The target is a HAD family phosphatase from bacteria, and the sequence used here may be a single domain of it. HAD phosphatases typically take phosphate groups off their substrates with the help of a catalytic aspartate. The binder is a nanobody of 113 residues, and both chains are numbered sequentially from their first residue. Structures and binding changes alike are computer predictions, and no measurement has confirmed any of them.

Target sequence: MSKSISTIIFDVGGVLIQLDGVYALSQLLDGVQTSDEIQRLWVSSPSVVAHETGKISAEEFSIGVVRDLKLKIPPKKFIADFVNWASRPFPGVLDLLDALPQELTIAALSNTSAAHWERIRSIGLAEKFDQVYLSHEIGHLKPNVEPFEIALLGLGTPAEEVIFLDDNADNIKTALSMGFKAHRVEGATNAREVLSEYGFV

The site on the target mixes strand, loop and helix. One part is the strand Q131, V132, Y133 and L134, with the loop residues F129 and D130 leading into it. Around it lie T105, the helical residues W117, R121, E137 and I138, and a second patch formed by L152, L153, G154, L155 and G156. The surface is therefore partly greasy and partly charged: D130 and E137 are acidic, and R121 is basic.

Starting binder sequence: DVQLVESGGGLVQPGGSLRLSCAASESLSSDKYIAWYRQGPGEQRELVAVIKNPENTNYADSVKGRFTISRDNAKNMVYLLMSNLRPEDTAVYYCNRNIAFPWGQGTQVTVSS

Computed backbone of the complex, before any changes:
């Protein structure tokens, strides 16, 4: 059918927003862990999965994750710190989003929580998107197919007309299998390079 | 800023019809997405129907052919016409421009024999 692009879907964390979570967790865990090991521990927690899919409160989450990961801090301290893990946009992100052609639909597809999304909204990033699809609102996480299916339904577009940018290899693999024009990127500079090859910036 | 208020819910028998209304506190751009969602007891909220403009609407498979989303720009209204209602359509229905915006109170639809 058509090969023209109608839509760009951005991951938020690791593409548009710098994340401090790996560093913060490294300070709380016993022993030496690599970044990959810390990320795997995070997603292994049933409390993390439940929170990011909107099934438990922030209070329940803080108790659960401290237990699941055997963290050596009180849950109240953990949740107070957690809110600040979504730190700031990568340099040039707002300029990049503003430079995109007006006829494109710009959307976000993010594994996140209500607390982190409020931080993102407060810095003006959320206003750059025509549509957002958030795991804690839709009840499903990437790299499962459901978040992608929900986004395509809400956008009213076939996958082949969508560029998908994400820093997670598993998310890219799922998106490619569904027909998206998916590219692994980190930060605004890398995203700009990819979008420039399409002629959009 | 923009407030969306849902109305039109009620108790209805299977096979019946209802029209839900979504009233906006400000003028809506014809280029903005507006969608209806629903949440059944103990379930996550799910997308039901979306409208960008009269030529661009989309529906969840579970309601396709039974529900129609429309908008009236002169009244700042979006509607969901629900026909041939089934017990599984029982839910609180919400409209929203974008899920980044706060949810309203919703309107309850109950389909029971």
């Amino acid at each position: 059918m058509s090969k023209s692009i109608s839509t760009i879907i951005f991951d938020v964390g690791g593409v548009l927003i710098q994340l401090d979570g790996v560093y913060a967790l490294s300070q709380l865990l016993d022993g030496v862990q690599t970044s990959d090991e810390i990320q795997r521990l995070w997603v292994s927690s049933p409390s993390v999965v439940a929170h990011e899919t909107g099934k438990i409160s922030a209070e329940e989450f803080s108790i659960g994750v401290v237990r699941d990961l055997k963290l050596k801090i009180p849950p109240k301290k953990f949740i107070a710190d957690f809110v600040n893990w979504a730190s700031r946009p990568f340099p040039g992100v707002l300029d990049l989003l503003d430079a995109l052609p007006q006829e494109l639909t710009i959307a976000a597809l993010s594994n996140t929580s209500a607390a982190h999304w409020e931080r993102i909204r407060s810095i003006g990033l959320a206003e750059k998107f025509d549509q957002v699809y958030l795991s804690h609102e839709i009840g499903h996480l990437k790299p499962n197919v459901e978040p992608f299916e929900i986004a395509l339904l809400g956008l009213g577009t076939p996958a082949e007309e969508v560029i998908f940018l994400d820093d997670n290899a598993d998310n890219i693999k799922t998106a490619l299998s569904m027909g998206f024009k998916a590219h692994r990127v980190e930060g605004a500079t890398n995203a700009r390079e990819v979008l420039s090859e399409y002629g959009f910036v | 800023d923009v407030q969306l208020v849902e109305s039109g819910g009620g108790l209805v028998q299977p096979g019946g019809s209802l029209r839900l209304s979504c009233a906006a506190s400000e003028s809506l751009s014809s280029d903005k997405y507006i969608a209806w969602y629903r949440q059944g007891p103990g379930e996550q909220r799910e997308l039901v129907a979306v409208i960008k403009n009269p030529e661009n609407t989309n529906y969840a498979d579970s309601v396709k052919g039974r529900f129609t989303i429309s908008r009236d720009n002169a009244k700042n209204m979006v509607y969901l016409l629900m026909s041939n209602l089934r017990p599984e359509d029982t839910a609180v229905y919400y409209c929203n421009r974008n899920i980044a915006f706060p949810w309203g109170q919703g309107t309850q639809v109950t389909v029971s024999s």

In the modelled starting complex, binder CDR3 (R97 to A100) lies against the target's 130 to 132 stretch, E137 and W117. Binder Y33 in CDR1 packs on T105, Q131 and L155. In CDR2, V50 packs on G154, while the side chain of N58 hydrogen-bonds to the backbone of L153. The framework helps too: R45 forms a salt bridge with E137, W103 hydrogen-bonds to E137, Q44 reaches T53 and G139, and L47 packs on L153.

The first trial is Y33F/N98I, made on the starting design. Binder Y33 packs on T105, Q131 and L155, and its side chain hydrogen-bonds to the backbone of L155. Binder N98, in CDR3, packs on Q131 and uses its side chain to hydrogen-bond to the backbone of D130 and V132. Status of Y33F/N98I: predicted affinity much improved over the starting design, so both replacements are carried forward. F33 keeps T105 and Q131 but drops L155. I98 packs on Q131 and Y133 and pairs backbone to backbone with V132. Some contacts disappear, including the R45 salt bridge with E137, so the contact list alone doesn't explain the size of the gain. One possible reason is that nonpolar side chains suit this patch better than polar ones, though the pair doesn't show which replacement matters more.

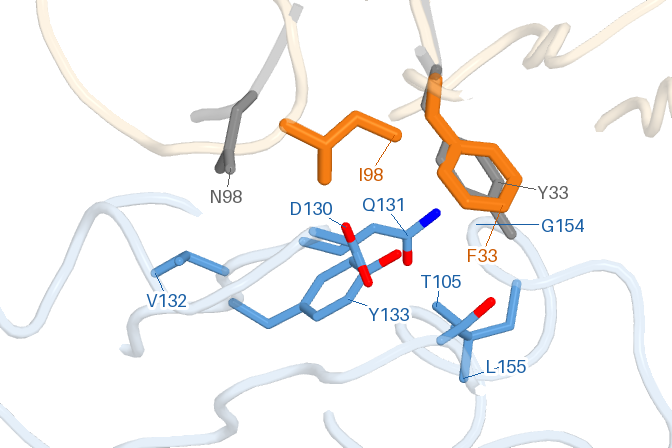
Y33F and N98I on the binder, with the old side chains in gray, the new ones in orange and target residues including T105, Q131, Y133 and L155 in blue. These views use one predicted model apiece and draw its polar contacts as dashes; the description keeps to bonds found in a majority of the models.

Next comes Y59L, in CDR2. Binder Y59 makes only slight contact with the target's L153. For the Y59L variant, the interface with the target is predicted to bind worse, and Y59 stays. L59 makes the same slight contact with L153, so the contacts don't explain the loss.

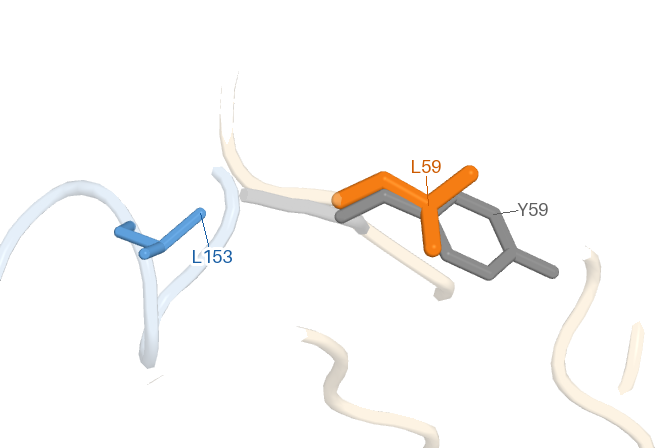
Y59L in binder CDR2, beside target L153.

The trial after that is F33M/I98N. It puts asparagine back at 98 and a flexible, non-aromatic side chain at 33. In the best design so far, F33 packs on T105 and Q131, while I98 packs on Q131 and Y133 and shares a backbone hydrogen bond with V132. Relative to the best design so far, F33M/I98N makes the predicted interaction with the target much weaker, and it is dropped. The model doesn't settle on a placement for the variant, so there are no new contacts to compare. Trading a greasy side chain for a polar one at 98 may be part of the cause, but the two replacements aren't separated here.

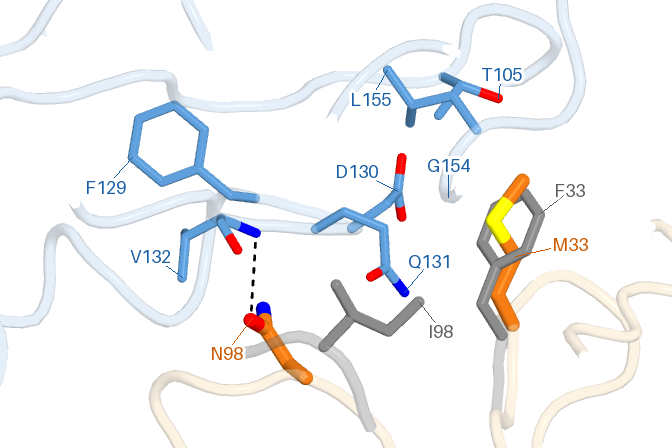
F33M and I98N on the binder, with target residues including T105, Q131, V132 and L155.

I99F/F101Q changes two more CDR3 positions. Binder I99 lightly touches W117, F129, D130 and V132, and F101 lightly touches E137. For the binder in complex with the target, the I99F/F101Q variant is predicted to be a strongly affinity-reducing change, so I99 and F101 remain. No reliable arrangement emerges for the pair. Glutamine gives up the nonpolar, aromatic character of F101, which may hurt, but the larger ring at 99 could equally be at fault.

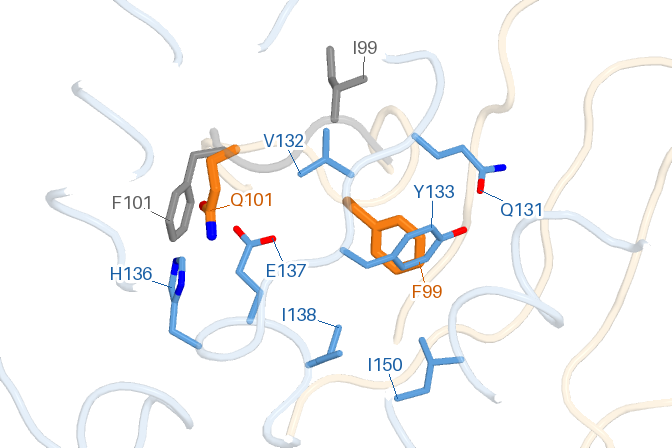
I99F and F101Q laid onto the earlier design's pose, with target residues including V132, Y133, E137 and I138.

The next trial, N58Y/R97L/A100E, spans CDR2 and CDR3. Binder N58 hydrogen-bonds through its side chain to the backbone of L153 and packs on G156. R97 lightly touches D130, and A100 packs on W117. N58Y/R97L/A100E leaves the predicted hold of the binder on the target much looser than in the best design so far, and none of the three is kept. Again the modelled complex is too uncertain to read contacts from. A likely contributor is A100E, which puts a larger, charged side chain where a small nonpolar one meets W117, but three replacements at once can't be ranked.

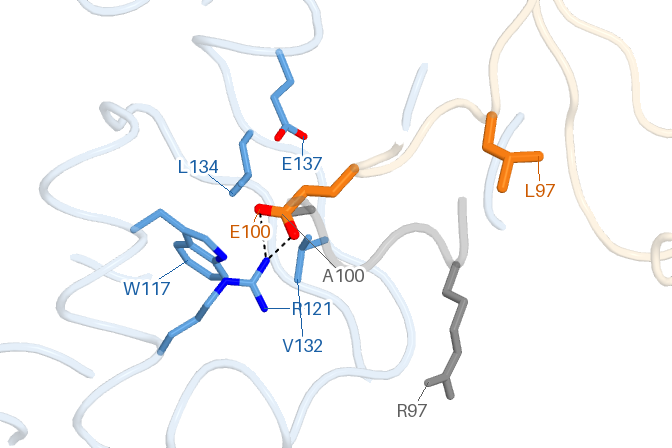
R97L and A100E in binder CDR3, with target residues W117, R121, V132, L134 and E137.

Looked at F101K today, as a single replacement. Binder F101 lightly touches E137, so a lysine here brings a positive charge towards an acidic residue. Predicted call: strongly reduces binding, and F101 stays. The model gives no dependable position for K101. The inference is that the opposite charge on E137 doesn't make up for losing a nonpolar aromatic ring.

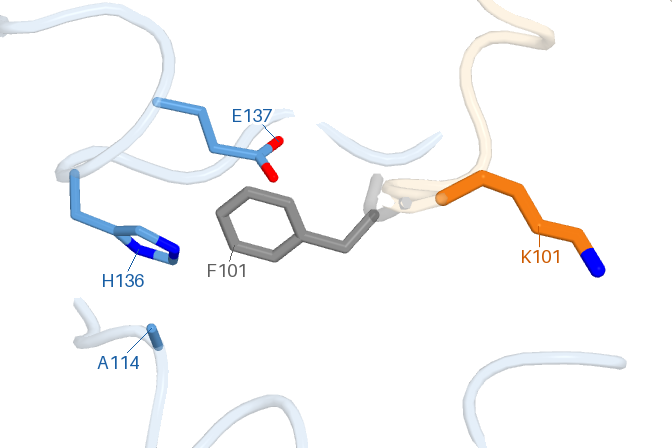
F101K in binder CDR3, near target residues A114, H136 and E137.

I99G takes the side chain off position 99 altogether. Binder I99 has light contacts with W117, F129, D130 and V132. Status of I99G: predicted affinity greatly diminished versus the best design so far, so I99 is retained. With no trustworthy pose for the variant, the reason has to come from chemistry: glycine has no side chain to offer this surface and also makes the loop more flexible.

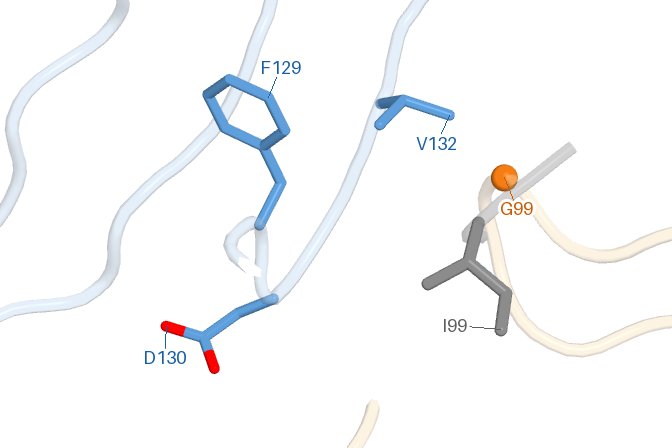
I99G in binder CDR3, with target residues F129, D130 and V132.

F33W/N56D/R97Q combines a larger aromatic in CDR1, a new acid in CDR2 and the loss of a positive charge in CDR3. Binder F33 packs on T105 and Q131, N56 lightly touches L155, and R97 lightly touches D130. For the F33W/N56D/R97Q variant, the interface with the target is predicted to bind far worse, and all three are discarded. The complex isn't modelled with confidence. Losing the arginine's charge beside acidic D130 may contribute, though nothing here isolates it from the other two.

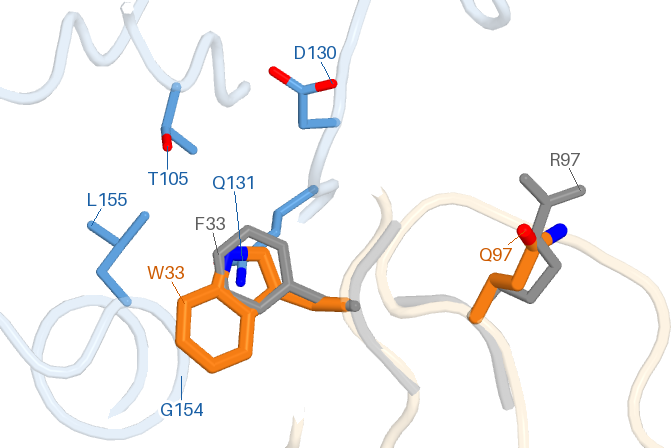
F33W and R97Q laid onto the earlier design's pose, with target residues including T105, D130, Q131 and L155.

I99L is a subtle replacement, since leucine and isoleucine have the same atoms branched differently. Binder I99 still has only its light contacts with W117, F129, D130 and V132. Relative to the best design so far, I99L makes the predicted interaction with the target stronger, and L99 is carried forward. The new side chain packs on D130 more firmly than the old one did. The different branching probably lets it fill the space better, with no change in size or polarity.

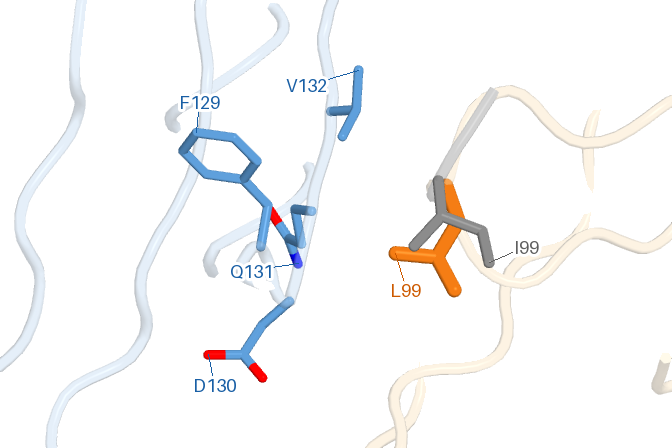
I99L in binder CDR3, with target residues F129, D130, Q131 and V132.

N58Y now comes alone. Binder N58 hydrogen-bonds through its side chain to the backbone of L153 and packs on G156. For the binder in complex with the target, the N58Y variant is predicted to be a strongly affinity-reducing change, so N58 stays. No settled pose is available for Y58. Tyrosine is much bulkier than asparagine and lacks its amide, so it probably can't replace the small polar contact at L153.

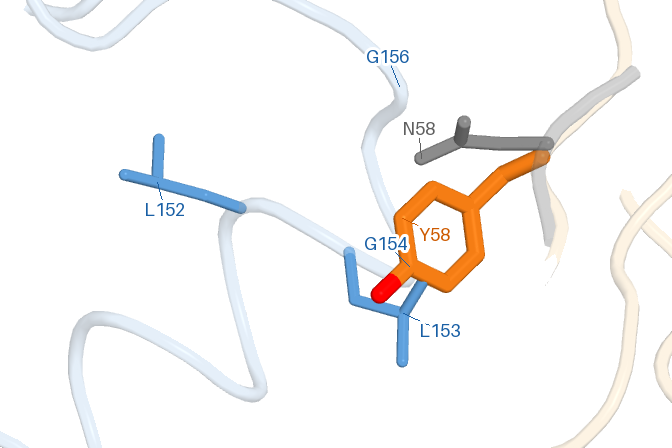
N58Y laid onto the earlier design's pose, with target residues L152, L153, G154 and G156.

L28I/D31I/I34M works entirely within CDR1, at three positions with no steady contact with the target. L28I/D31I/I34M leaves the predicted hold of the binder on the target tighter than in the best design so far, and all three are carried forward. The new side chains don't touch the target steadily either. The changes appear nearby and elsewhere: binder D1 forms a salt bridge with R121, and both K32 and F33 pack on D130. Removing the negative charge of D31 from beside K32 may leave that lysine freer to meet acidic D130, but the three replacements aren't tested apart.

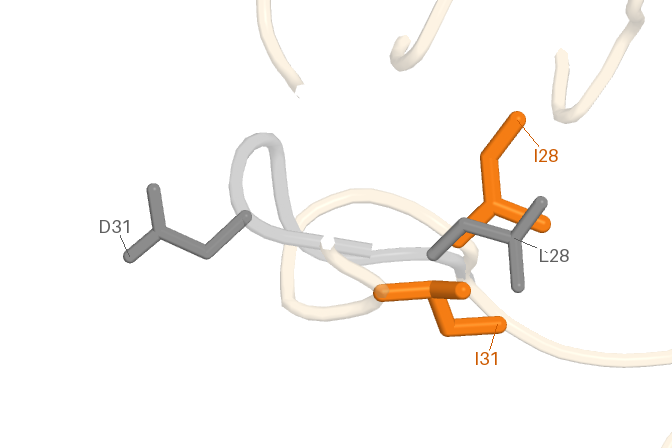
L28I, D31I and I34M belong to one CDR1 trial, of which L28I and D31I are shown, with no target residue close enough to be drawn.

F33M/I98N is tried again, now on the updated design. Binder F33 packs on T105, D130 and Q131, and I98 packs on Q131 and Y133 with its backbone pairing to V132. Looked at F33M/I98N today. Predicted call: strongly reduces binding, and the pair is dropped. This time the contacts can be read. M33 packs on L155 instead, while N98 hydrogen-bonds through its side chain to the backbone of F129, D130 and V132. The salt bridges from D1 to R121 and from R45 to E137 disappear. Extra hydrogen bonds evidently don't guarantee a better prediction, and losing the two charge pairs may outweigh them.

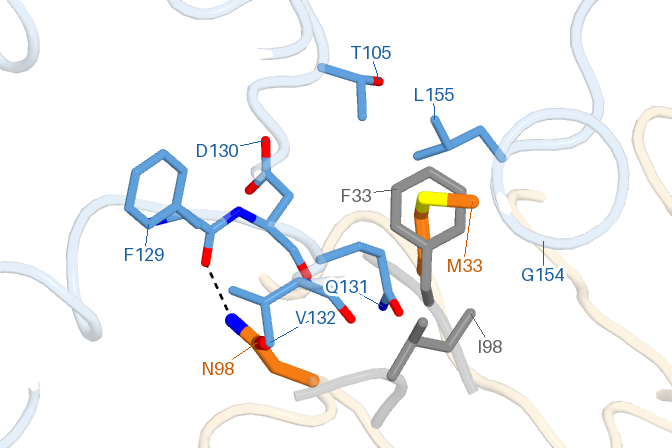
F33M and I98N on the updated binder, with target residues including F129, D130, Q131, V132 and L155.

I98Q tests position 98 by itself. Binder I98 packs on Q131 and Y133 and pairs through its backbone with V132. Status of I98Q: predicted affinity greatly diminished versus the best design so far, so I98 stays. Q98 keeps Q131 but loses Y133 and the backbone pairing, and the D1 salt bridge with R121 goes as well. Several neighbours gain contacts, including L99 on E137 and A100 on W117, without rescuing the prediction. The likely reason is that a polar side chain is a poor substitute for a greasy one beside Y133.

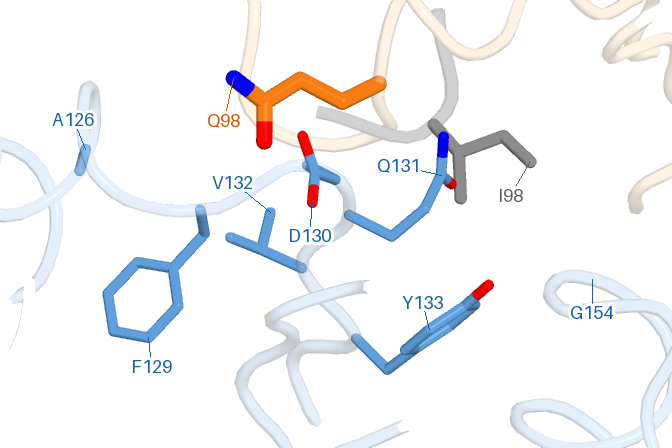
I98Q in binder CDR3, with target residues including D130, Q131, V132 and Y133.

Y59F/L99P/F101W follows. Binder Y59 lightly touches L153, L99 lightly touches F129 through V132, and F101 now packs on both W117 and E137. For the Y59F/L99P/F101W variant, the interface with the target is predicted to bind far worse, and nothing is kept. F59 touches L153 as lightly as before, P99 barely reaches D130, and W101 has no steady contact. The salt bridges of D1 and R45 are lost too. Tryptophan may be too large for the place F101 occupies, but the three replacements share the result.

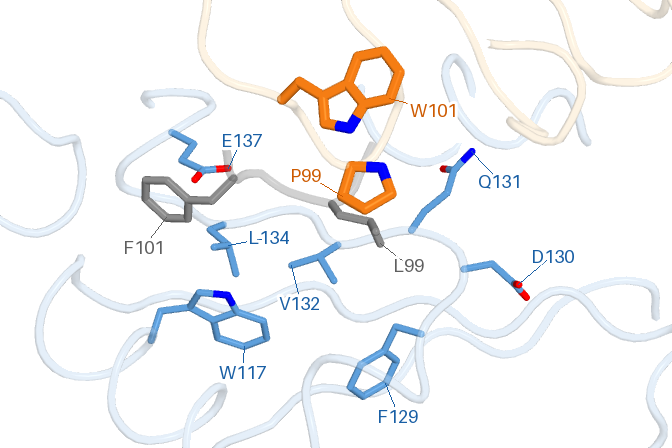
L99P and F101W in binder CDR3, with target residues including W117, D130, V132 and E137.

F33W/L99W/A100P brings in two large aromatics and a proline. Binder F33 packs on T105, D130 and Q131, L99 has light contacts from F129 to V132, and A100 packs on L134. Relative to the best design so far, F33W/L99W/A100P makes the predicted interaction with the target weaker, and it is set aside. W33 keeps T105 and Q131, W99 packs on A126, F129 and V132, and P100 packs on V132. In exchange, the salt bridges from D1 to R121 and from K32 to D130 vanish. The added bulk may cost more in lost charge pairs than it returns in packing.

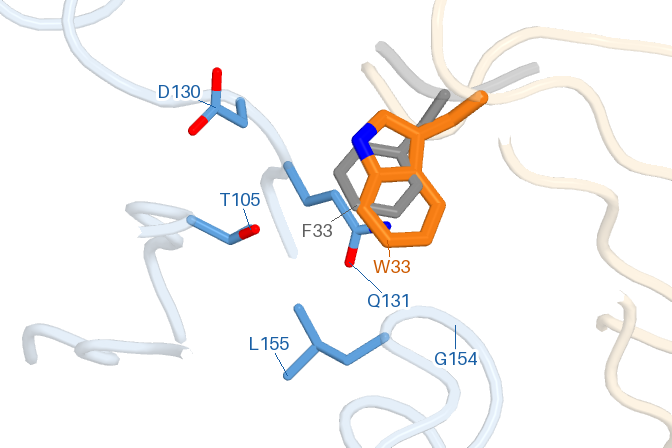
F33W in binder CDR1, with target residues T105, D130, Q131, G154 and L155.

Y59L/F101K joins two replacements seen singly before. Binder Y59 lightly touches L153, and F101 packs on W117 and E137. For the binder in complex with the target, the Y59L/F101K variant is predicted to be a strongly affinity-reducing change, so neither is kept. L59 touches L153 as Y59 does, while K101 only grazes R121 and E137. Losing the aromatic contact with W117 and bringing a positive charge near basic R121 plausibly hurts.

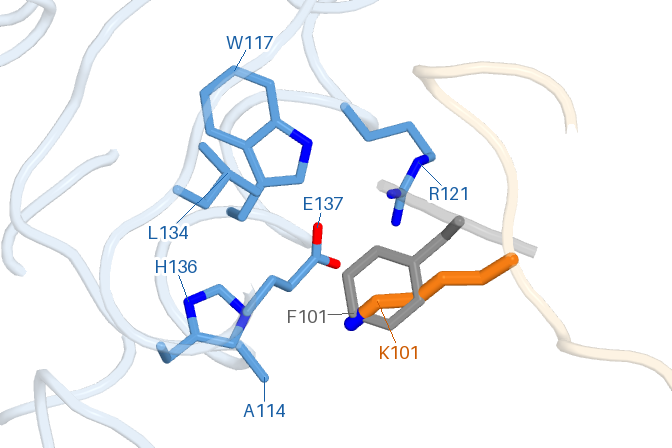
F101K in binder CDR3, with target residues including W117, R121, L134 and E137.

F33L/V50R/F101A changes three contact positions. Binder F33 packs on T105, D130 and Q131, V50 packs on G154, and F101 packs on W117 and E137. F33L/V50R/F101A leaves the predicted hold of the binder on the target much looser than in the best design so far, and it is not carried forward. The model commits to no arrangement. All three replacements may matter: two remove an aromatic ring, and the third puts a large charged side chain where a small nonpolar one meets G154.

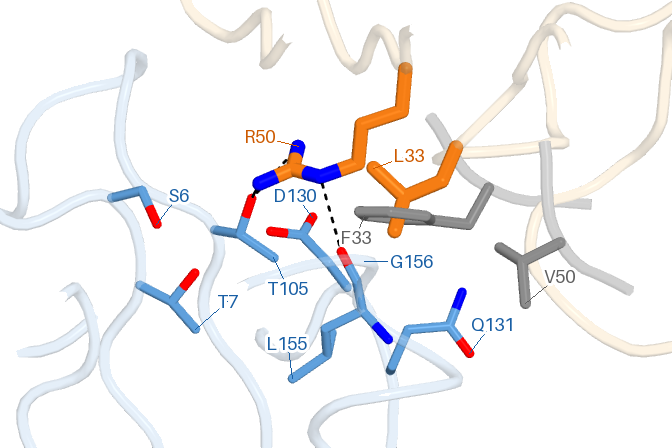
F33L and V50R on the binder, with target residues including T105, D130, Q131, L155 and G156.

The overall best is therefore the design that carries Y33F, N98I, I99L, L28I, D31I and I34M. Its predicted affinity is far better than that of the starting design, and its interface is modelled with confidence.

Final binder sequence: DVQLVESGGGLVQPGGSLRLSCAASESISSIKFMAWYRQGPGEQRELVAVIKNPENTNYADSVKGRFTISRDNAKNMVYLLMSNLRPEDTAVYYCNRILAFPWGQGTQVTVSS

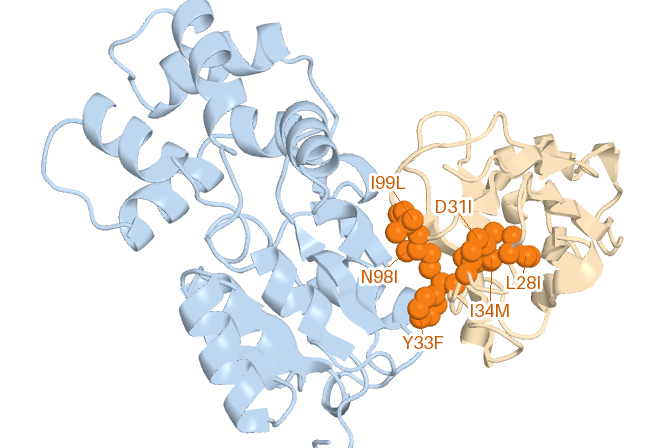
The whole final complex, with the target in pale blue, the binder in pale orange and the side chains that differ from the start as orange spheres.

What this target wants, as far as the predictions go, is a greasy centre framed by well-placed charges. At binder position 98 they favor a nonpolar side chain such as isoleucine against Q131 and Y133; glutamine alone does much worse, and asparagine does so alongside F33M. At 99, leucine edges past isoleucine and glycine fails, while phenylalanine, proline and tryptophan appear only in losing combinations. Position 101 favors phenylalanine, which packs on W117 and E137. Lysine alone is strongly disfavored there, and glutamine, tryptophan and alanine fare no better in company. At 33, phenylalanine is the safest choice, though methionine, tryptophan and leucine were never tested alone.

Position 58 calls for a small polar side chain that can reach the backbone of L153, and tyrosine should be avoided. Small nonpolar residues look suitable at 50, against G154, and at 100, near W117 and L134, but the evidence against R50, E100 and P100 comes from combinations. Y59 is worth keeping even though its contacts don't show why. Around this core, the final model pairs K32 with D130, D1 with R121 and R45 with E137. The predictions favor preserving those pairs and checking that any new bulk or polarity in CDR3 doesn't disturb them.